The target is an LprI family lysozyme inhibitor from Acinetobacter baumannii, its residues written without a prefix: MGIVSQNIDSPTNPVRFKLKEAQRAWIQYKEKDCQFQSSPVLKGSLYPFVHNACLVEKTENRIKELQDMQECRSGNEPGCL

The starting antibody Fv has heavy (H:) and light (L:) chains, each numbered sequentially: VH: EVQLQQSGPELVKPGASVKISCKTSGYTTTNYLMYWVKQSLGKSLEWIGGNFPGLGEITYKQFFKGKATLTVDKSSSTAYMELRSLTSEDSAVYYCARLDFPGGLLRFFWGQGTSVTVSS VL: DIVMTQSQKFMSTSVGDRVSVTCKSSQNISDELAWYQQKPGQSPKALIYSASIRYSGVPDHFTGSGSGTDFTLTISNVQSADLAEYFCQQYYDIALTFGGGTKLEIK

Predicted structure:
């Protein structure tokens, strides 16, 4: 029966799957955006430096976002979404 | 608005060392190149070296290896260049400059320059 | 290192004239070149990047052109405020080398 009319999904299954999908989209975004950000130096030796620095910065920001999410879910902070 | 503020003029004796600071105010990002330039009186601009703080990568013009040391303190947004074993040929104005890549553009920012005078 | 050559060290002109400052690279650098203006006692100011794109606030009488190895900064309708030294800089290679400069003198 495909209808679970009480809408009880496993909390770990739908949240974990949605997070995995968000990470896949984020990986594509960081790759494309960093190619865009480094386009002014595309043809020279600065490109790998600018491109890699962009990836590092985005990854560090994403880690911070995930850490904030983990703290919110494990803490009692009001206003967490 | 990004601004680079350099430390004040230096008058030093031959053989001494000097450390020039360059503080960035305004937007912060780790995706930038900080570089240093020497301008002797009546001469062109000479690239000394550059630092990519987000990668920890440092490059020097071969002539300046052993003469200059570039560092960055990310917590204070301050870059440094130390010049050692100074001679009269090191007397110049030294600039820090920054190359940023906001929104797929290219932005150049320059400090006001630091005069270094080496005399006995 | 990529050598940037500005063959004219000095150029003398009059208000209203058109002048061209040239810059040649020792190798193909595509369009990865900037032009700077430096007035006496001041730090350099970037005018143009990507060989031809003016920065916001730069007067439209400054025009950059060229690609590959030969580049030109054209100053049309020269103003007295254009008294300065002009430099090219390549950013094709991480060793960000400069041209020798061209001092523009206004008669």

All structures and binding effects here are predicted by computer, not measured at the bench.

## H:Leu33→Pro/L:Asp93→Glu

H:Leu33 in CDR-H1 only grazes Leu46, while L:Asp93 in CDR-L3 hydrogen-bonds to Ser45. This mutant ends up with weaker predicted binding, so the starting design remains the parent. Proline makes no lasting contact, the longer glutamate loses the hydrogen bond, and H:Thr30 loses its backbone bond to the target's Glu57. Poorer reach or a distorted CDR-H1 could be responsible.

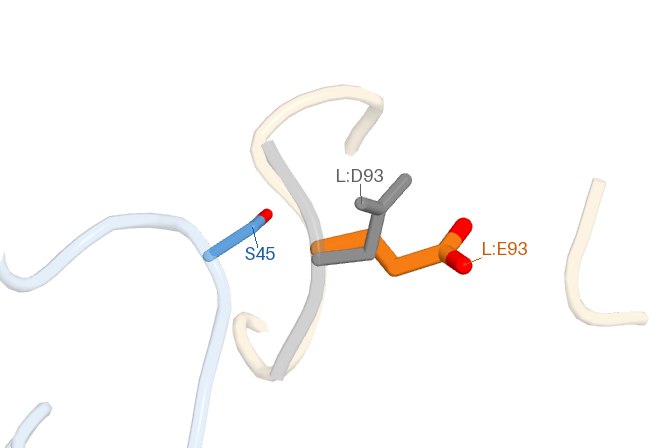
L:Asp93→Glu beside Ser45, with the old side chain gray, the new one orange and target residues blue. Only one of the repeated predictions is pictured each time, with dashes for its possible hydrogen bonds; some don't hold up in repeat predictions, and the text doesn't count them.

## H:Leu99→Val/H:Gly104→Glu

In CDR-H3, H:Leu99 brushes Leu46, and H:Gly104 lies lightly against Phe36, Gln37, Ser39 and Pro40. The calculation suggests poorer binding, and we drop the pair. No reliable pose emerges, so we can only guess that a long, charged side chain suits the largely nonpolar Phe36 and Pro40 badly.

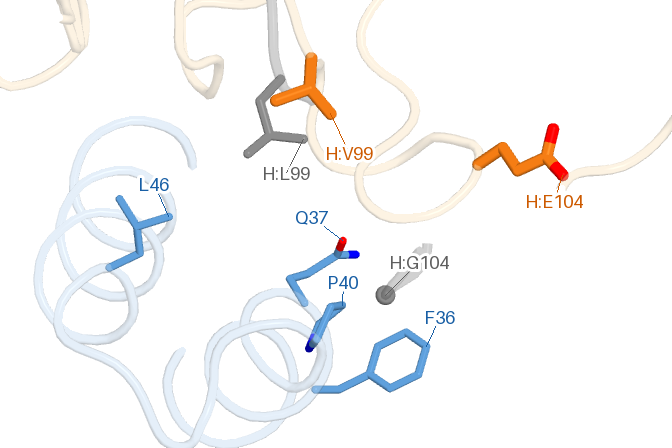
H:Gly104→Glu/H:Leu99→Val overlaid on the parent's pose, near Phe36, Gln37, Pro40 and Leu46.

## H:Phe52→Tyr/L:Tyr92→Arg

H:Phe52 in CDR-H2 rests on Leu46, Phe49 and Val50. L:Tyr92 lies along Lys43 and Gly44 and hydrogen-bonds to the backbone of Lys43 and Ser45. In predicted binding, this mutant is a large step backward, and the parent stays. Its placement is uncertain, but burying a hydroxyl among hydrophobic residues and bringing a positive charge near Lys43 could each be costly.

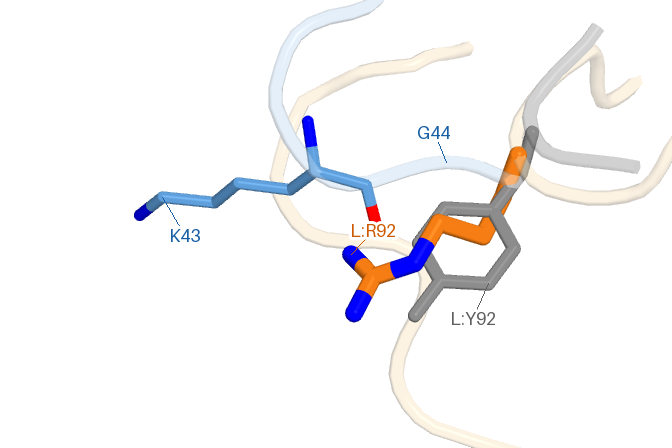
L:Tyr92→Arg beside Lys43 and Gly44.

## H:Asn31→Trp

H:Asn31 touches Ala53 and Cys54 on a target helix. The mutant's predicted affinity stays about level with the parent's, and tryptophan is not adopted. The ring adds contact with Gln37 and the target's Glu57, whose hydrogen bond with H:Thr29 gives way to one with H:Thr30. There seems to be room here, but covering more surface does not guarantee a gain.

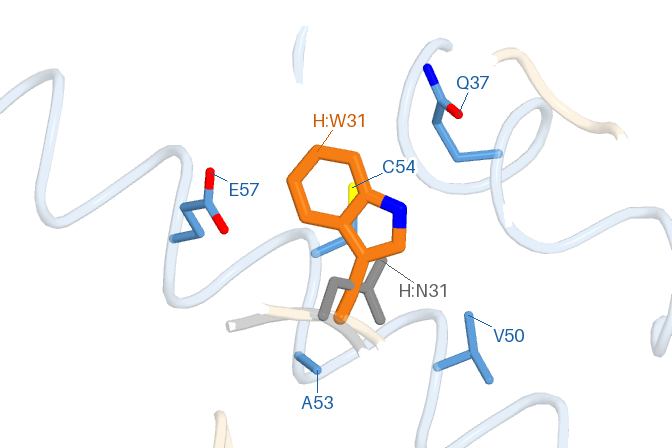
H:Asn31→Trp among the target's Gln37, Val50, Ala53, Cys54 and Glu57.

## H:Leu55→Tyr/H:Phe101→Val

H:Leu55 sits against Phe49, Asn52 and Ala53, and H:Phe101 against Val50. If we introduce both mutations, we see looser binding in the model, so neither is kept. Tyrosine gives up Ala53, while valine retains Val50 and adds Pro40. H:Thr29 and H:Thr30 also lose their bonds to the target's Glu57, suggesting a poorer fit along the helix.

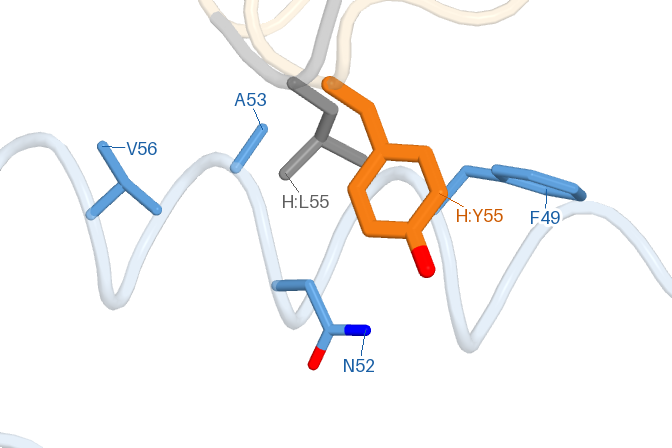
H:Leu55→Tyr near Phe49, Asn52, Ala53 and Val56.

## L:Glu32→Gln/L:Ile94→Leu

L:Glu32 in CDR-L1 touches Val41 and hydrogen-bonds to the Lys43 backbone. L:Ile94 contacts Leu46 and Phe49, and its backbone bonds to Ser45. This mutant is predicted to bind about as well as before, and the parent stands. Both replacements preserve those contacts, and glutamine adds a bond to the Gly44 backbone. The negative charge at L:32 appears dispensable.

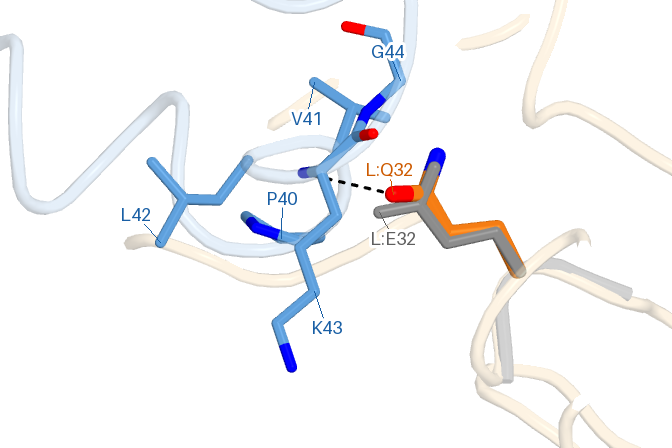
L:Glu32→Gln beside the target loop from Pro40 to Gly44.

## H:Glu57→Gln/H:Phe101→Tyr

The binder's H:Glu57 leans on Phe49, and H:Phe101 on Val50. Modelling these mutations suggests poorer binding, and we discard them. The mutant cannot be placed with confidence, so contacts offer no explanation. A hydroxyl may be unwelcome near Val50, but the lost charge could also matter.

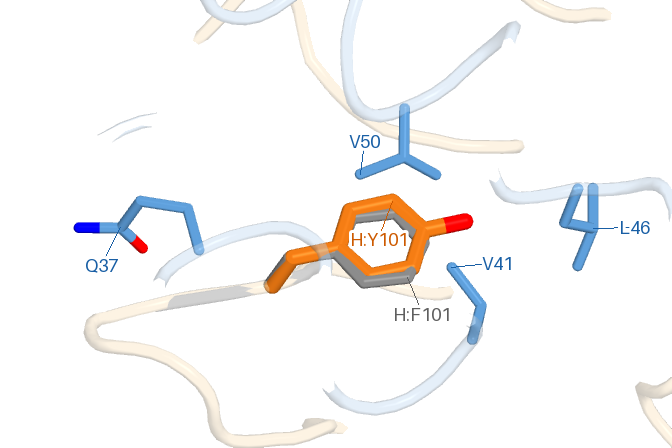
H:Phe101→Tyr near Gln37, Val41, Leu46 and Val50.

## H:Gly54→Lys/L:Leu96→Phe

H:Gly54 in CDR-H2 just reaches Val56, and L:Leu96 in CDR-L3 skims Leu46. In predicted binding, the pair is an improvement, and this mutant becomes the parent. Lysine stretches over Ala53 and Val56 and forms salt bridges with the target's Glu57 and Glu60, while phenylalanine settles against Leu46. Charge pairing and fuller hydrophobic packing plausibly outweigh the hydrogen bonds that H:Thr29 and H:Thr30 lose, though we cannot divide the credit.

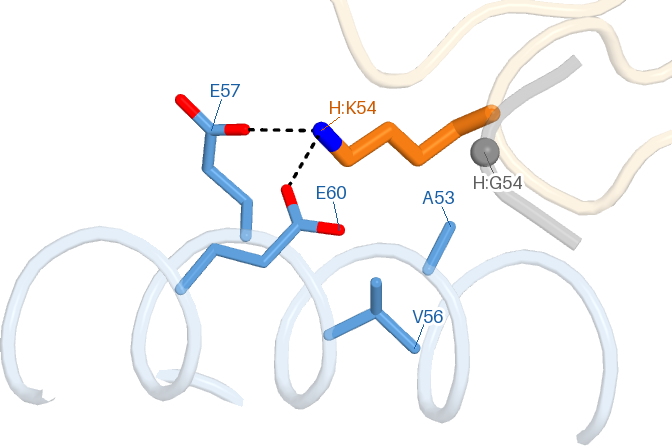
H:Gly54→Lys with the target's Ala53, Val56, Glu57 and Glu60.

## H:Leu99→Tyr/L:Ile94→Arg

H:Leu99 is marginally in contact with Leu46, and L:Ile94 meets Ser45, Leu46 and Phe49. The mutant's predicted affinity sinks below the parent's, so we set it aside. Tyrosine finds no stable partner, and arginine keeps isoleucine's contacts, which leaves the decline unexplained. Perhaps a charge is costly on a hydrophobic patch that tolerated leucine, or tyrosine crowds CDR-H3.

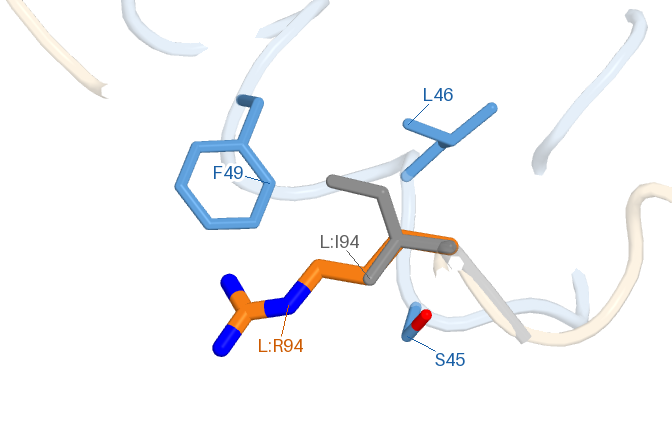
L:Ile94→Arg beside Ser45, Leu46 and Phe49.

## H:Gly103→Ser/L:Ser30→Lys

The H:Gly103 backbone hydrogen-bonds to Gln37, and L:Ser30 touches Lys43. If we introduce this pair, predicted binding holds steady, and the parent is unchanged. Both contacts survive, as we might expect for a bond that needs no side chain. L:Asp31 gains a salt bridge with Lys43, perhaps offset by the new positive charge next door.

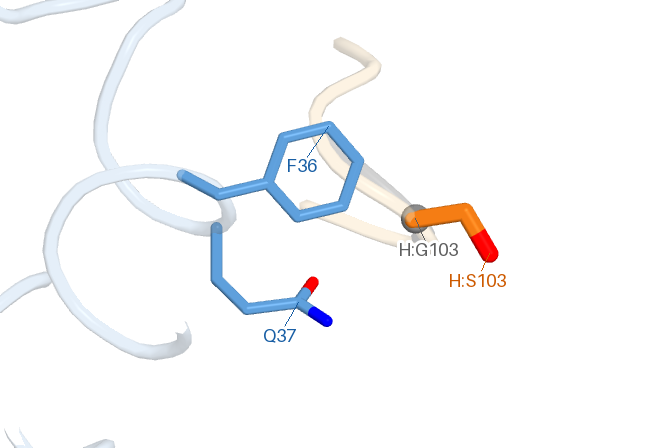
H:Gly103→Ser near Phe36 and Gln37.

## H:Phe52→Met/H:Leu55→Ser

Together, H:Phe52 and H:Leu55 cover Leu46, Phe49, Val50, Asn52 and Ala53. This mutant ends up binding far worse in the model and is rejected. Methionine holds only Phe49, and serine has no consistent contact. H:Lys54 also loses its salt bridge to the target's Glu57, and L:Ile94 leaves Phe49. Thinning this hydrophobic cluster likely loosens its surroundings too.

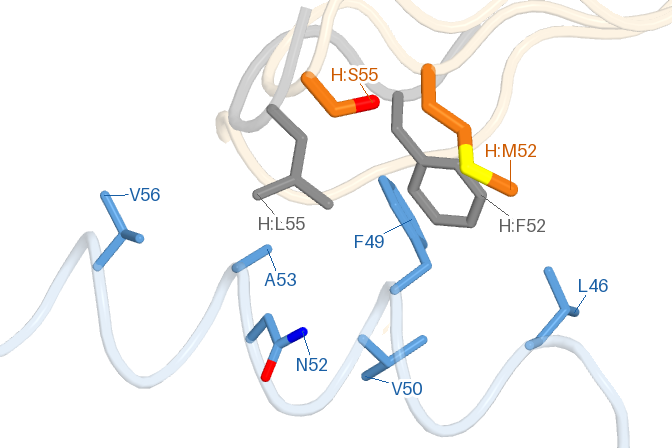
H:Phe52→Met/H:Leu55→Ser facing Leu46, Phe49, Val50, Asn52, Ala53 and Val56.

## L:Glu32→Tyr

In the current parent, L:Glu32 touches Val41 and Lys43 and hydrogen-bonds to the backbone of Lys43 and Gly44. The calculation suggests better binding, and we carry this mutation forward. Tyrosine lies across Val41, Lys43 and Gly44 and bonds to the backbone of Leu42 and Lys43, although L:Ser30 and L:Tyr91 lose their contacts with this loop. The glutamine mutant also removed the charge, without a gain, so the likely advantage is a broad ring that can still hydrogen-bond.

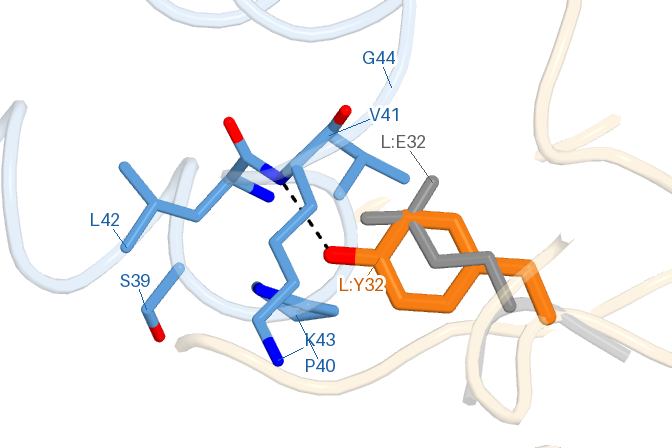
L:Glu32→Tyr along the target segment from Ser39 to Gly44.

## H:Leu55→Ile/L:Phe96→Asp

H:Leu55 contacts Phe49, Asn52 and Ala53, while L:Phe96 rests against Leu46. In predicted binding, this mutant falls far behind the parent and is dropped. Isoleucine keeps Phe49 and Ala53 but misses Asn52, and aspartate makes no dependable contact. A carboxylate is probably a poor substitute for a ring beside Leu46, but this pair alone cannot settle the blame.

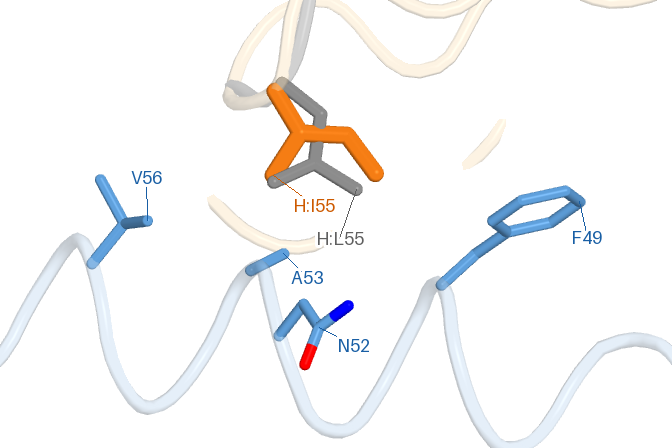
H:Leu55→Ile, from the double mutant, near Phe49, Asn52, Ala53 and Val56.

## H:Leu55→Ile

Now H:Leu55, the neighbor of Phe49, Asn52 and Ala53, changes alone. Predicted affinity stays roughly level with the parent's, and leucine remains. Isoleucine again misses Asn52, apparently at little cost. The previous mutant's large loss therefore points to L:Phe96→Asp.

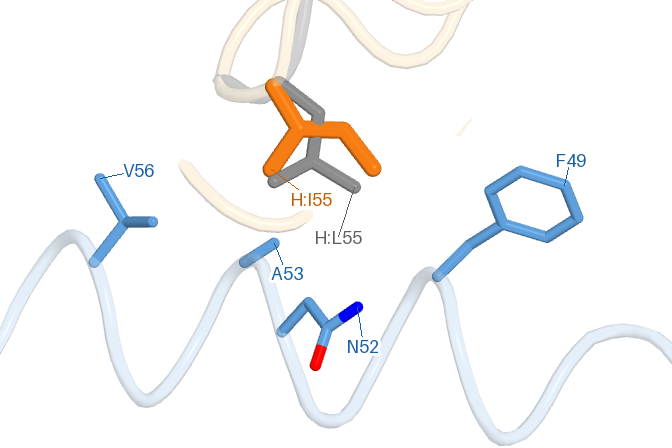
H:Leu55→Ile alone, near Phe49, Asn52, Ala53 and Val56.

## H:Thr30→Tyr/H:Gly104→Ala

H:Thr30 touches the target's Glu57, and H:Gly104 grazes Phe36, Gln37 and Pro40. If we introduce both mutations, we see tighter predicted binding, and both are kept. Tyrosine hydrogen-bonds to Gln37 and lies against Cys54 and Glu57, while H:Asn31 leaves Ala53. Alanine nestles against Phe36 and Pro40, so a methyl group may fit where glutamate perhaps could not. Either mutation, or both, could supply the gain.

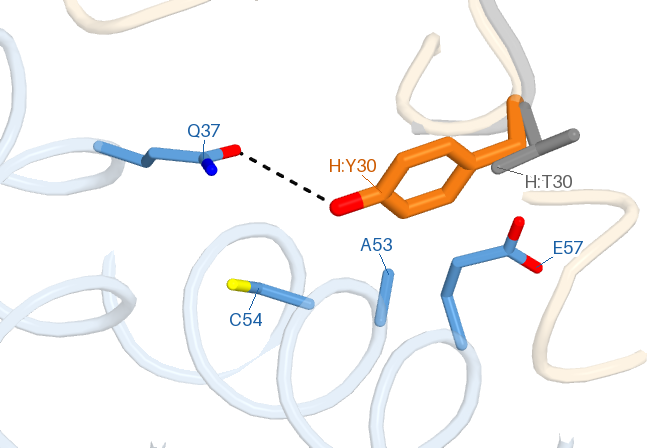
H:Thr30→Tyr with the target's Gln37, Ala53, Cys54 and Glu57.

## The resulting design

The best design carries H:Thr30→Tyr/H:Gly54→Lys/H:Gly104→Ala/L:Glu32→Tyr/L:Leu96→Phe. It has a confidently modelled interface and is predicted to bind far better than the starting design.

Its sequence is: VH: EVQLQQSGPELVKPGASVKISCKTSGYTTYNYLMYWVKQSLGKSLEWIGGNFPKLGEITYKQFFKGKATLTVDKSSSTAYMELRSLTSEDSAVYYCARLDFPGALLRFFWGQGTSVTVSS VL: DIVMTQSQKFMSTSVGDRVSVTCKSSQNISDYLAWYQQKPGQSPKALIYSASIRYSGVPDHFTGSGSGTDFTLTISNVQSADLAEYFCQQYYDIAFTFGGGTKLEIK

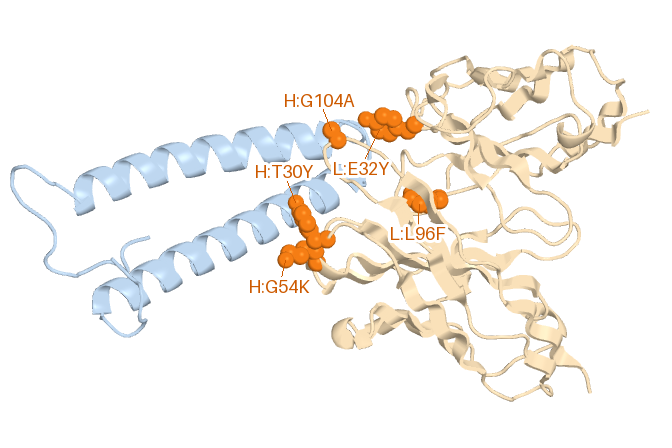
The final complex, with the target pale blue, the binder pale orange and the mutated side chains as orange spheres.

## What this target wants

The predictions favor hydrophobic cover over the helical face of Leu46, Phe49, Val50 and Ala53: phenylalanine at H:52, H:101 and L:96, and leucine or isoleucine at H:55 and L:94. Along the loop from Val41 to Ser45, they favor tyrosines at L:32 and L:92, which combine packing with bonds to the target backbone, and aspartate at L:93 for Ser45.

Around this core, they favor lysine at H:54 for the target's Glu57 and Glu60, tyrosine at H:30 for Gln37, and a small nonpolar residue at H:104 for Phe36 and Pro40. Each of these was tested only within a pair.

The clearest thing to avoid is aspartate at L:96. Paired mutations also caution against shrinking the H:52 and H:55 cluster, adding hydroxyls to the rings at H:52 or H:101, replacing H:Leu99, and placing charges at H:104, L:92 or L:94.